# Substitutions in a minibinder against a DUF3791 domain-containing protein

The target is a DUF3791 domain-containing protein from the FCB group of bacteria, possibly a single domain of a longer chain. Its binding site is mostly helical and mixes hydrophobic side chains with polar and charged ones.

Target sequence: MNEQQQNRVTYIIYCINAFAERYKLSAKQAFAYLQRFKGLVFLDECYEAEHQLSLSDAVDDLSVICKRNGGGLG

Starting minibinder, 87 residues: SRREELRELFEEIAEILESDLSEEEKKEKIKKVVEKIDKIVEKSKNPEDKKLYKIFKQLALEGNAAILVEKYGADAFVEAMVDLLSQ

Modelled complex:
Amino acid sequence: MNEQQQNRVTYIIYCINAFAERYKLSAKQAFAYLQRFKGLVFLDECYEAEHQLSLSDAVDDLSVICKRNGGGLG
Amino acid sequence: SRREELRELFEEIAEILESDLSEEEKKEKIKKVVEKIDKIVEKSKNPEDKKLYKIFKQLALEGNAAILVEKYGADAFVEAMVDLLSQ
Repeated sequence: MNEQQQNRVTYIIYCINAFAERYKLSAKQAFAYLQRFKGLVFLDECYEAEHQLSLSDAVDDLSVICKRNGGGLG
Repeated sequence: SRREELRELFEEIAEILESDLSEEEKKEKIKKVVEKIDKIVEKSKNPEDKKLYKIFKQLALEGNAAILVEKYGADAFVEAMVDLLSQ
């Protein structure tokens, strides 16, 4: 059983929801933005650290990472 | 059981997402599966289940869930969704 992969999927869904709420986006818009500007890659690669944060703190990190990668939000 | 019903339905979604069907055909087939999941989620008393499901439903209907299946595998995707909606 690949419990770590399952946990990453779960965490990503929570983060997409929190990001969409922060910026008043649809789930589709939040997903597309996070994918395009490296937010999803960041969550996967830094999962061990990020999932220990509050969702609000994780969204702050996502905002910074995506903006550094060319995003306009934040 | 409710978990087993959800598992079967999410397995069906993963199969559709991995198929060679066109985006329009995938969306139509996923819509029919989502209608079944809607009925199960309606019975949940956990508002977080309903909120997370709305996000998933939009992602699945627009094909974005395929990226999660491709990256993490169908089994991990299915079990994550079952756990999220079975609380």

The binder meets the site with helices 3, 4 and 5. All structures and binding changes here come from a computational model, and none is measured. Each variant is made from the running best and compared with it, and its substitutions are carried forward only if it does better.

## L59Q

Binder L59, in helix 3, rests against target A27 and F31. Changing it to glutamine reduces predicted binding. The model cannot place the variant reliably, possibly because a polar amide suits this nonpolar patch poorly.

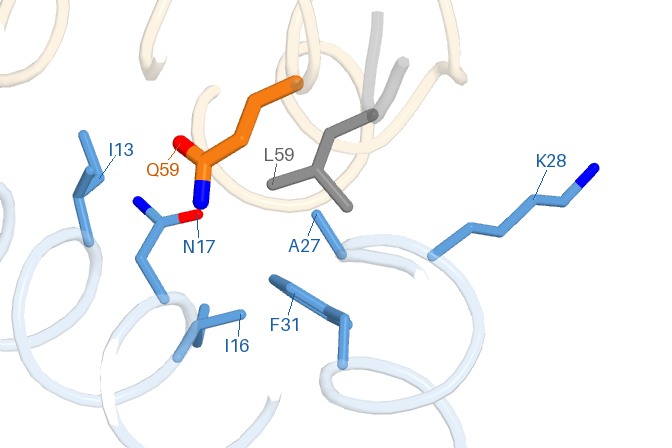
L59Q, with the old side chain in gray, the new one in orange, and target residues including A27 and F31 in blue. Here and below, any dashes link polar atoms that lie close in one sampled model; the description keeps to bonds found in a majority of the models.

## I55R, L59I and Y72S

In binder helix 3, I55 touches target N17 and A27, and L59 touches A27 and F31. Binder Y72, in helix 4, lies against target Q5, R8, V9 and I12 and hydrogen-bonds to D44. The combination is computed to be unfavorable, and its bound arrangement is uncertain. The added charge, altered branching or lost ring could each be responsible.

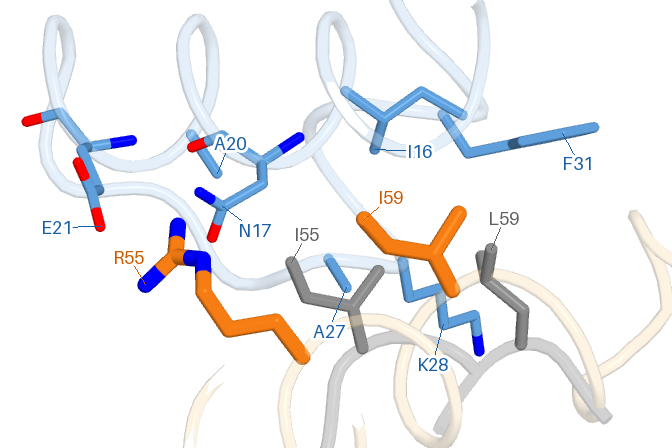
I55R and L59I laid onto the earlier design's pose, near target N17, A27 and F31.

## I67S

Binder I67, in helix 4, contacts target F31. With serine here, predicted binding is essentially unchanged. The small side chain only grazes F31, which suggests that this contact is dispensable, perhaps because binder L59, N64 and L68 also meet the ring.

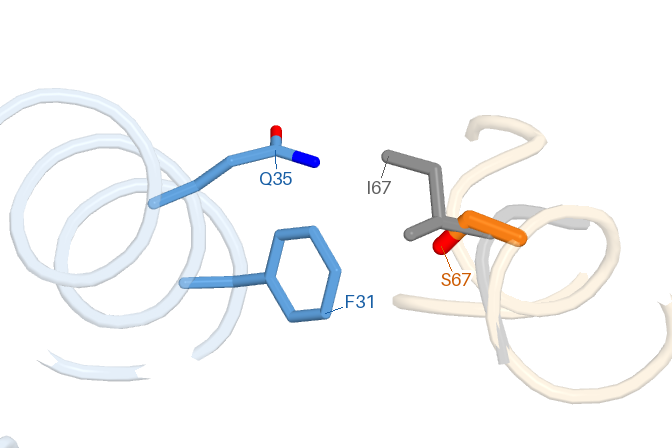
I67S beside target F31 and Q35.

## Y72F

This substitution removes the hydroxyl of binder Y72, which hydrogen-bonds to target D44, and retains the ring that lies against Q5, R8, V9 and I12. The variant underperforms in silico. No dependable pose emerges, but the result implies that the hydroxyl matters, probably through its bond to D44.

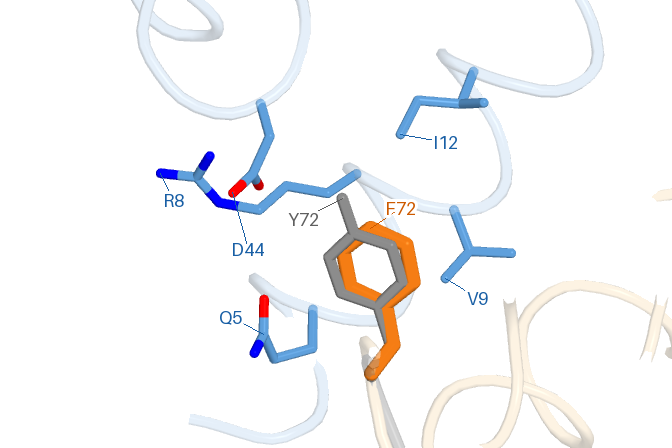
Y72F among target Q5, R8, V9, I12 and D44.

## E79D

Binder E79, in helix 5, touches target Q6 and forms a backbone hydrogen bond with it. By the model, the aspartate variant is about as likely to bind. It keeps the contact without the hydrogen bond, so that bond appears to contribute little.

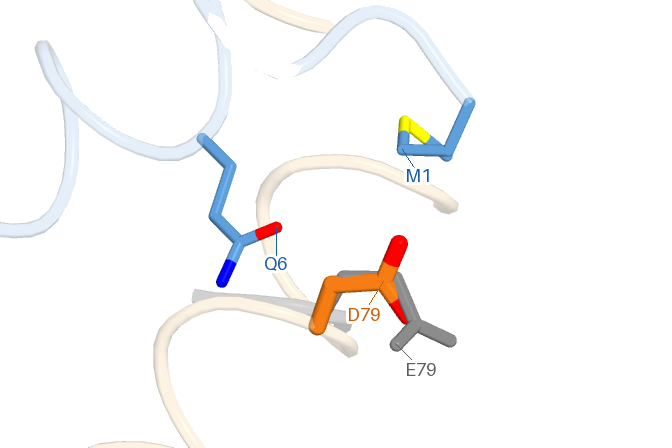
E79D with target M1 and Q6.

## Q58G, Y72Q and A80I

Binder Q58, in helix 3, contacts target A27 and K28 and hydrogen-bonds to the A27 backbone. Binder Y72 bonds to target D44, and A80, in helix 5, sits against target Q6 and V9. Together the substitutions reduce predicted binding and leave the pose unresolved. Losing the tyrosine is a plausible cause given Y72F, although a helix-weakening glycine or a bulky isoleucine may contribute.

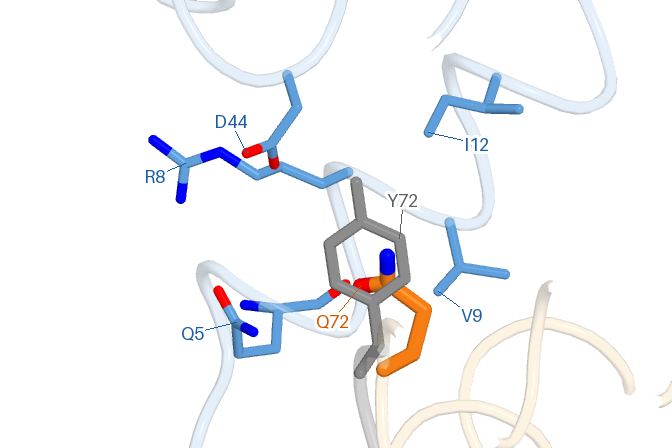
Y72Q laid onto the earlier design's pose, with target Q5, R8, V9, I12 and D44.

## I55V

Binder I55 contacts target N17 and A27, and valine shortens it by one carbon. The variant outperforms the starting design in silico and becomes the running best. V55 touches the same residues, so the contacts alone do not explain the gain.

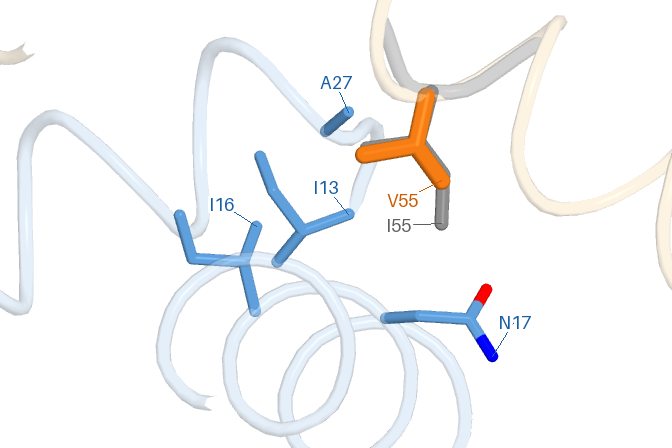
I55V near target I13, I16, N17 and A27.

## Q58E

In the running best, binder Q58 touches target A27 and hydrogen-bonds to its backbone. Glutamate improves predicted binding and is carried forward. E58 hydrogen-bonds to the target loop residue S26 and to the backbone of A27 and K28. A carboxylate probably suits this spot because a target helix begins here, exposing backbone NH groups.

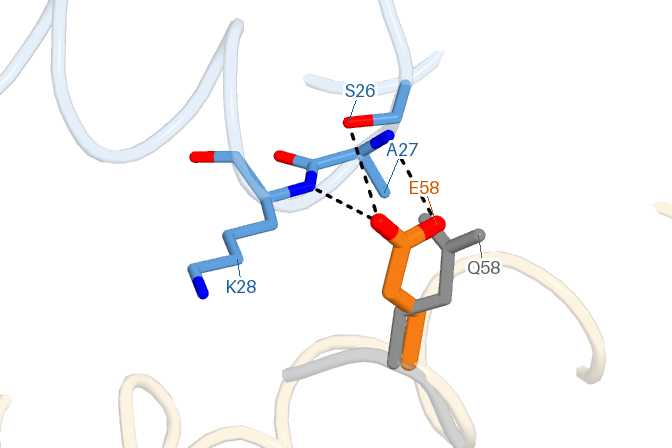
Q58E with target S26, A27 and K28.

## V55I

This substitution restores isoleucine at binder position 55, where valine touches target N17 and A27. The reversal is computed to be unfavorable. The contact partners again stay the same, and the preference for valine holds with either glutamine or glutamate at position 58.

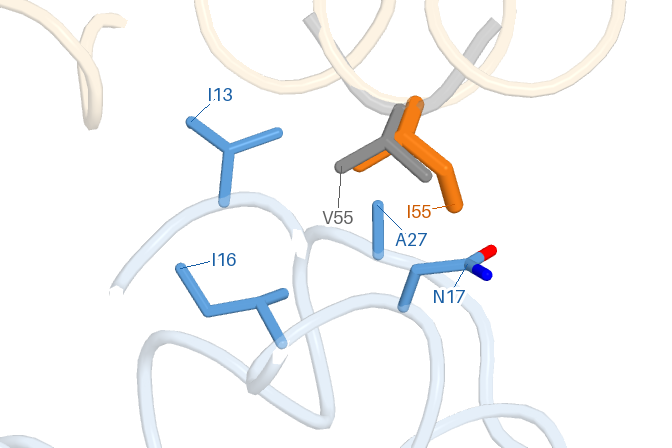
V55I near target I13, I16, N17 and A27.

## L52F

Binder L52, in helix 3, lies against target Y14. With phenylalanine the design is far more likely to bind, by the model, and becomes the running best. F52 reaches target I13 and N17 as well as Y14, so the broad ring probably covers this helix face better. The gain comes even though binder E58 loses its S26 bond and K28 packing, and binder L68 loses contact with target I12.

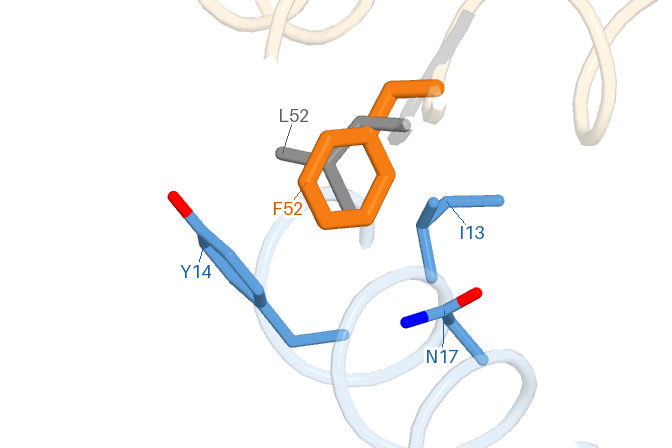
L52F with target I13, Y14 and N17.

## F56I

Binder F56, in helix 3, has no consistent contact with the target. Isoleucine is computed to be favorable and is kept. I56 only brushes target I13, and binder F52 loses its I13 contact, but the E58 and L68 contacts lost in the previous variant return. The benefit may be indirect, with a smaller side chain letting its neighbors settle.

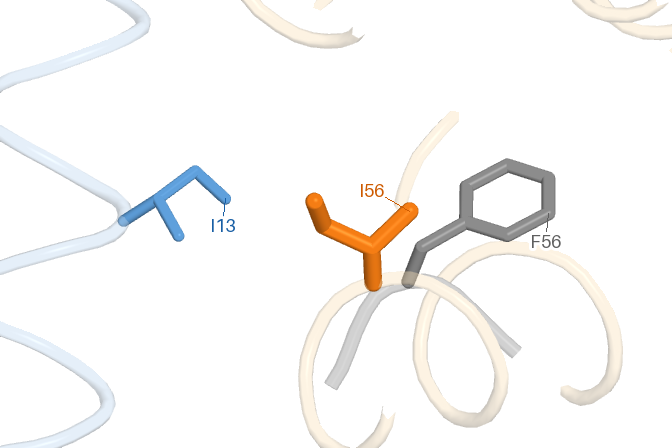
F56I beside target I13.

## D75K

Binder D75, in helix 5, makes marginal contact with target N2. Reversing its charge leaves predicted binding about the same, so the substitution is not retained. The longer lysine rests against N2, a contact that seems to add little.

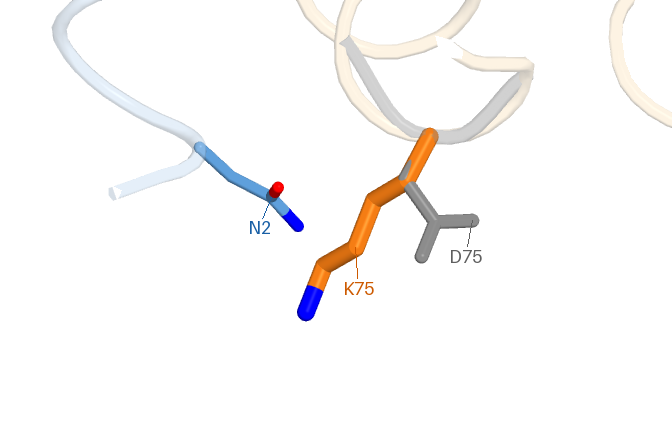
D75K beside target N2.

## V55L

Leucine replaces binder V55, which contacts target N17 and A27. The variant performs on a par with the running best in silico, and valine stays. L55 also reaches target I13 and I16, while binder K51 forms a salt bridge with target E21 and binder F52 regains I13, all without net benefit. Because leucine matches valine and isoleucine does not, shape may matter more here than size.

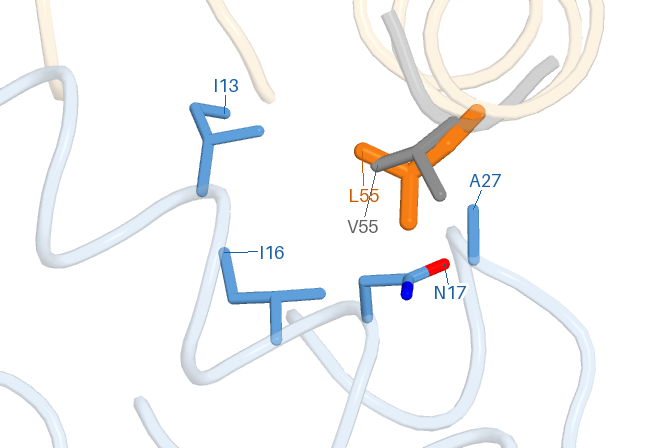
V55L near target I13, I16, N17 and A27.

## K51L

Binder K51, in helix 3, only skims target N17 and E21 in the running best. Leucine sharply reduces predicted binding. L51 makes no lasting target contact, binder F52 loses target N17, and binder E58 loses its bond to target S26. A nonpolar residue beside this polar patch may disturb how helix 3 sits.

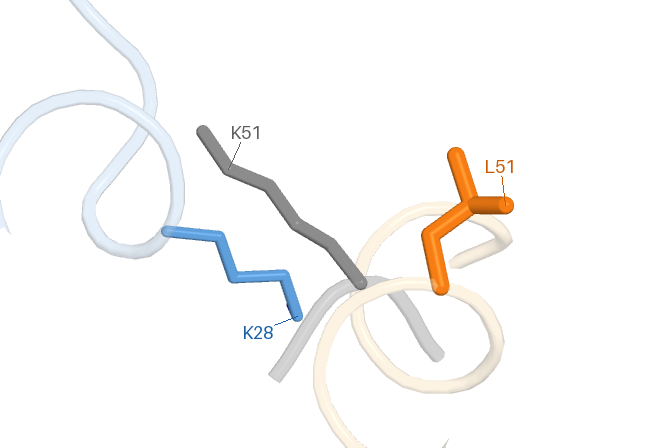
K51L with the old binder laid onto the new pose, showing target K28.

## D49V, D75K and L84I

Binder D49, in helix 3, makes no regular target contact. In binder helix 5, D75 grazes target N2, and L84 lies against target T10, I13 and Y14. Predicted binding improves, and all three substitutions are carried forward. V49 remains off the interface, K75 contacts N2, I84 keeps the partners of leucine, and binder I56 now packs against I13. D75K alone is neutral, which points to the other substitutions or a joint effect, but their contributions cannot be separated.

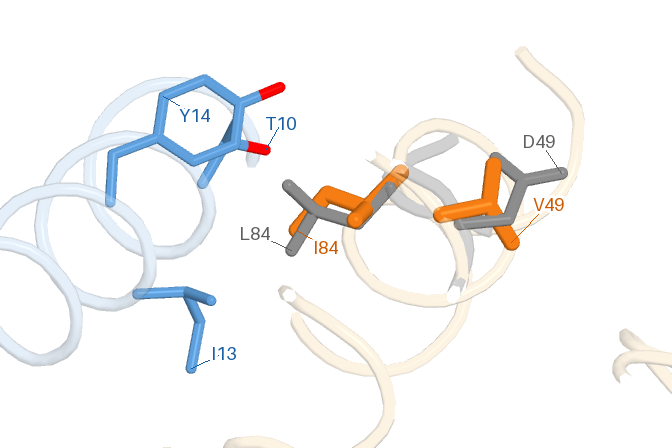
L84I and D49V, with target T10, I13 and Y14.

## K51E

Binder K51 now rests against target N17. Glutamate is computed to be roughly neutral, so lysine stays. E51 hydrogen-bonds to N17 but lies near the like-charged target E21, and these effects may cancel. Taken with K51L, this suggests that polarity matters more here than the sign of the charge.

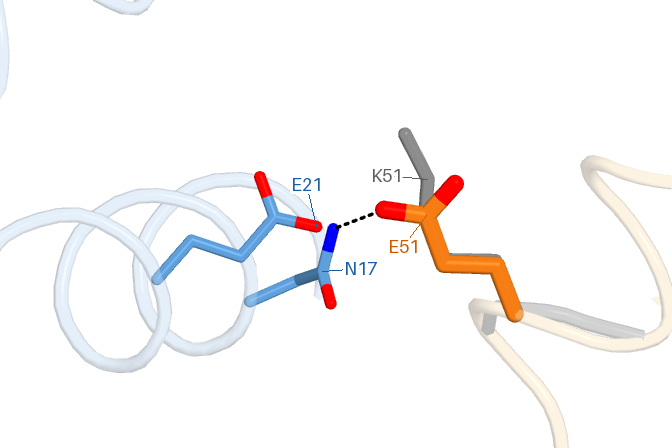
K51E with target N17 and E21.

## The design with D49V, L52F, I55V, F56I, Q58E, D75K and L84I

The best design overall carries these seven substitutions. By the model, it is far more likely to bind than the starting design, and its interface is predicted with confidence.

Final sequence: SRREELRELFEEIAEILESDLSEEEKKEKIKKVVEKIDKIVEKSKNPEVKKFYKVIKELALEGNAAILVEKYGAKAFVEAMVDILSQ

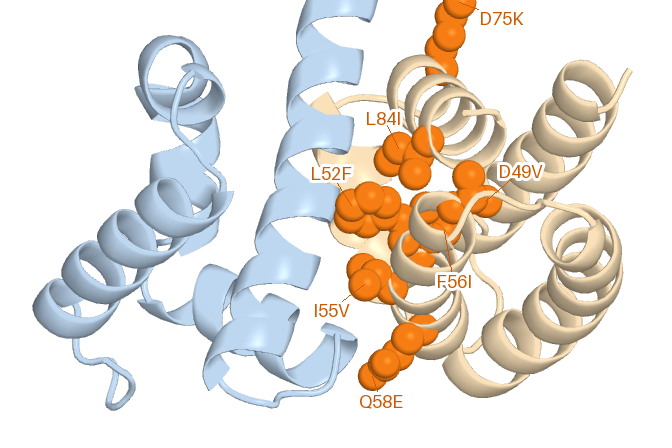
The final complex, with the target in pale blue, the binder in pale orange, and side chains that differ from the start as orange spheres.

## What the predictions favor against this target

On binder helix 3, the predictions favor phenylalanine at 52 against target Y14 and N17, and glutamate at 58 against target S26 and the backbone of A27 and K28. Between them, valine or leucine is preferred to isoleucine at 55, and isoleucine to phenylalanine at 56. Position 59 is best left as leucine against target A27 and F31, while 51 accepts either lysine or glutamate.

On helix 4, the model favors tyrosine at 72, with its ring near target V9 and I12 and its hydroxyl reaching D44. On helix 5, the best design places isoleucine at 84 against target T10, I13 and Y14, although its individual effect is untested. Binder positions 67, 75 and 79 tolerate the substitutions tried.

The predictions argue against leucine at 51, glutamine at 59 and removal of the hydroxyl at 72. They also caution against judging a design by added contacts, since those gained with V55L or D75K alone leave predicted binding about the same.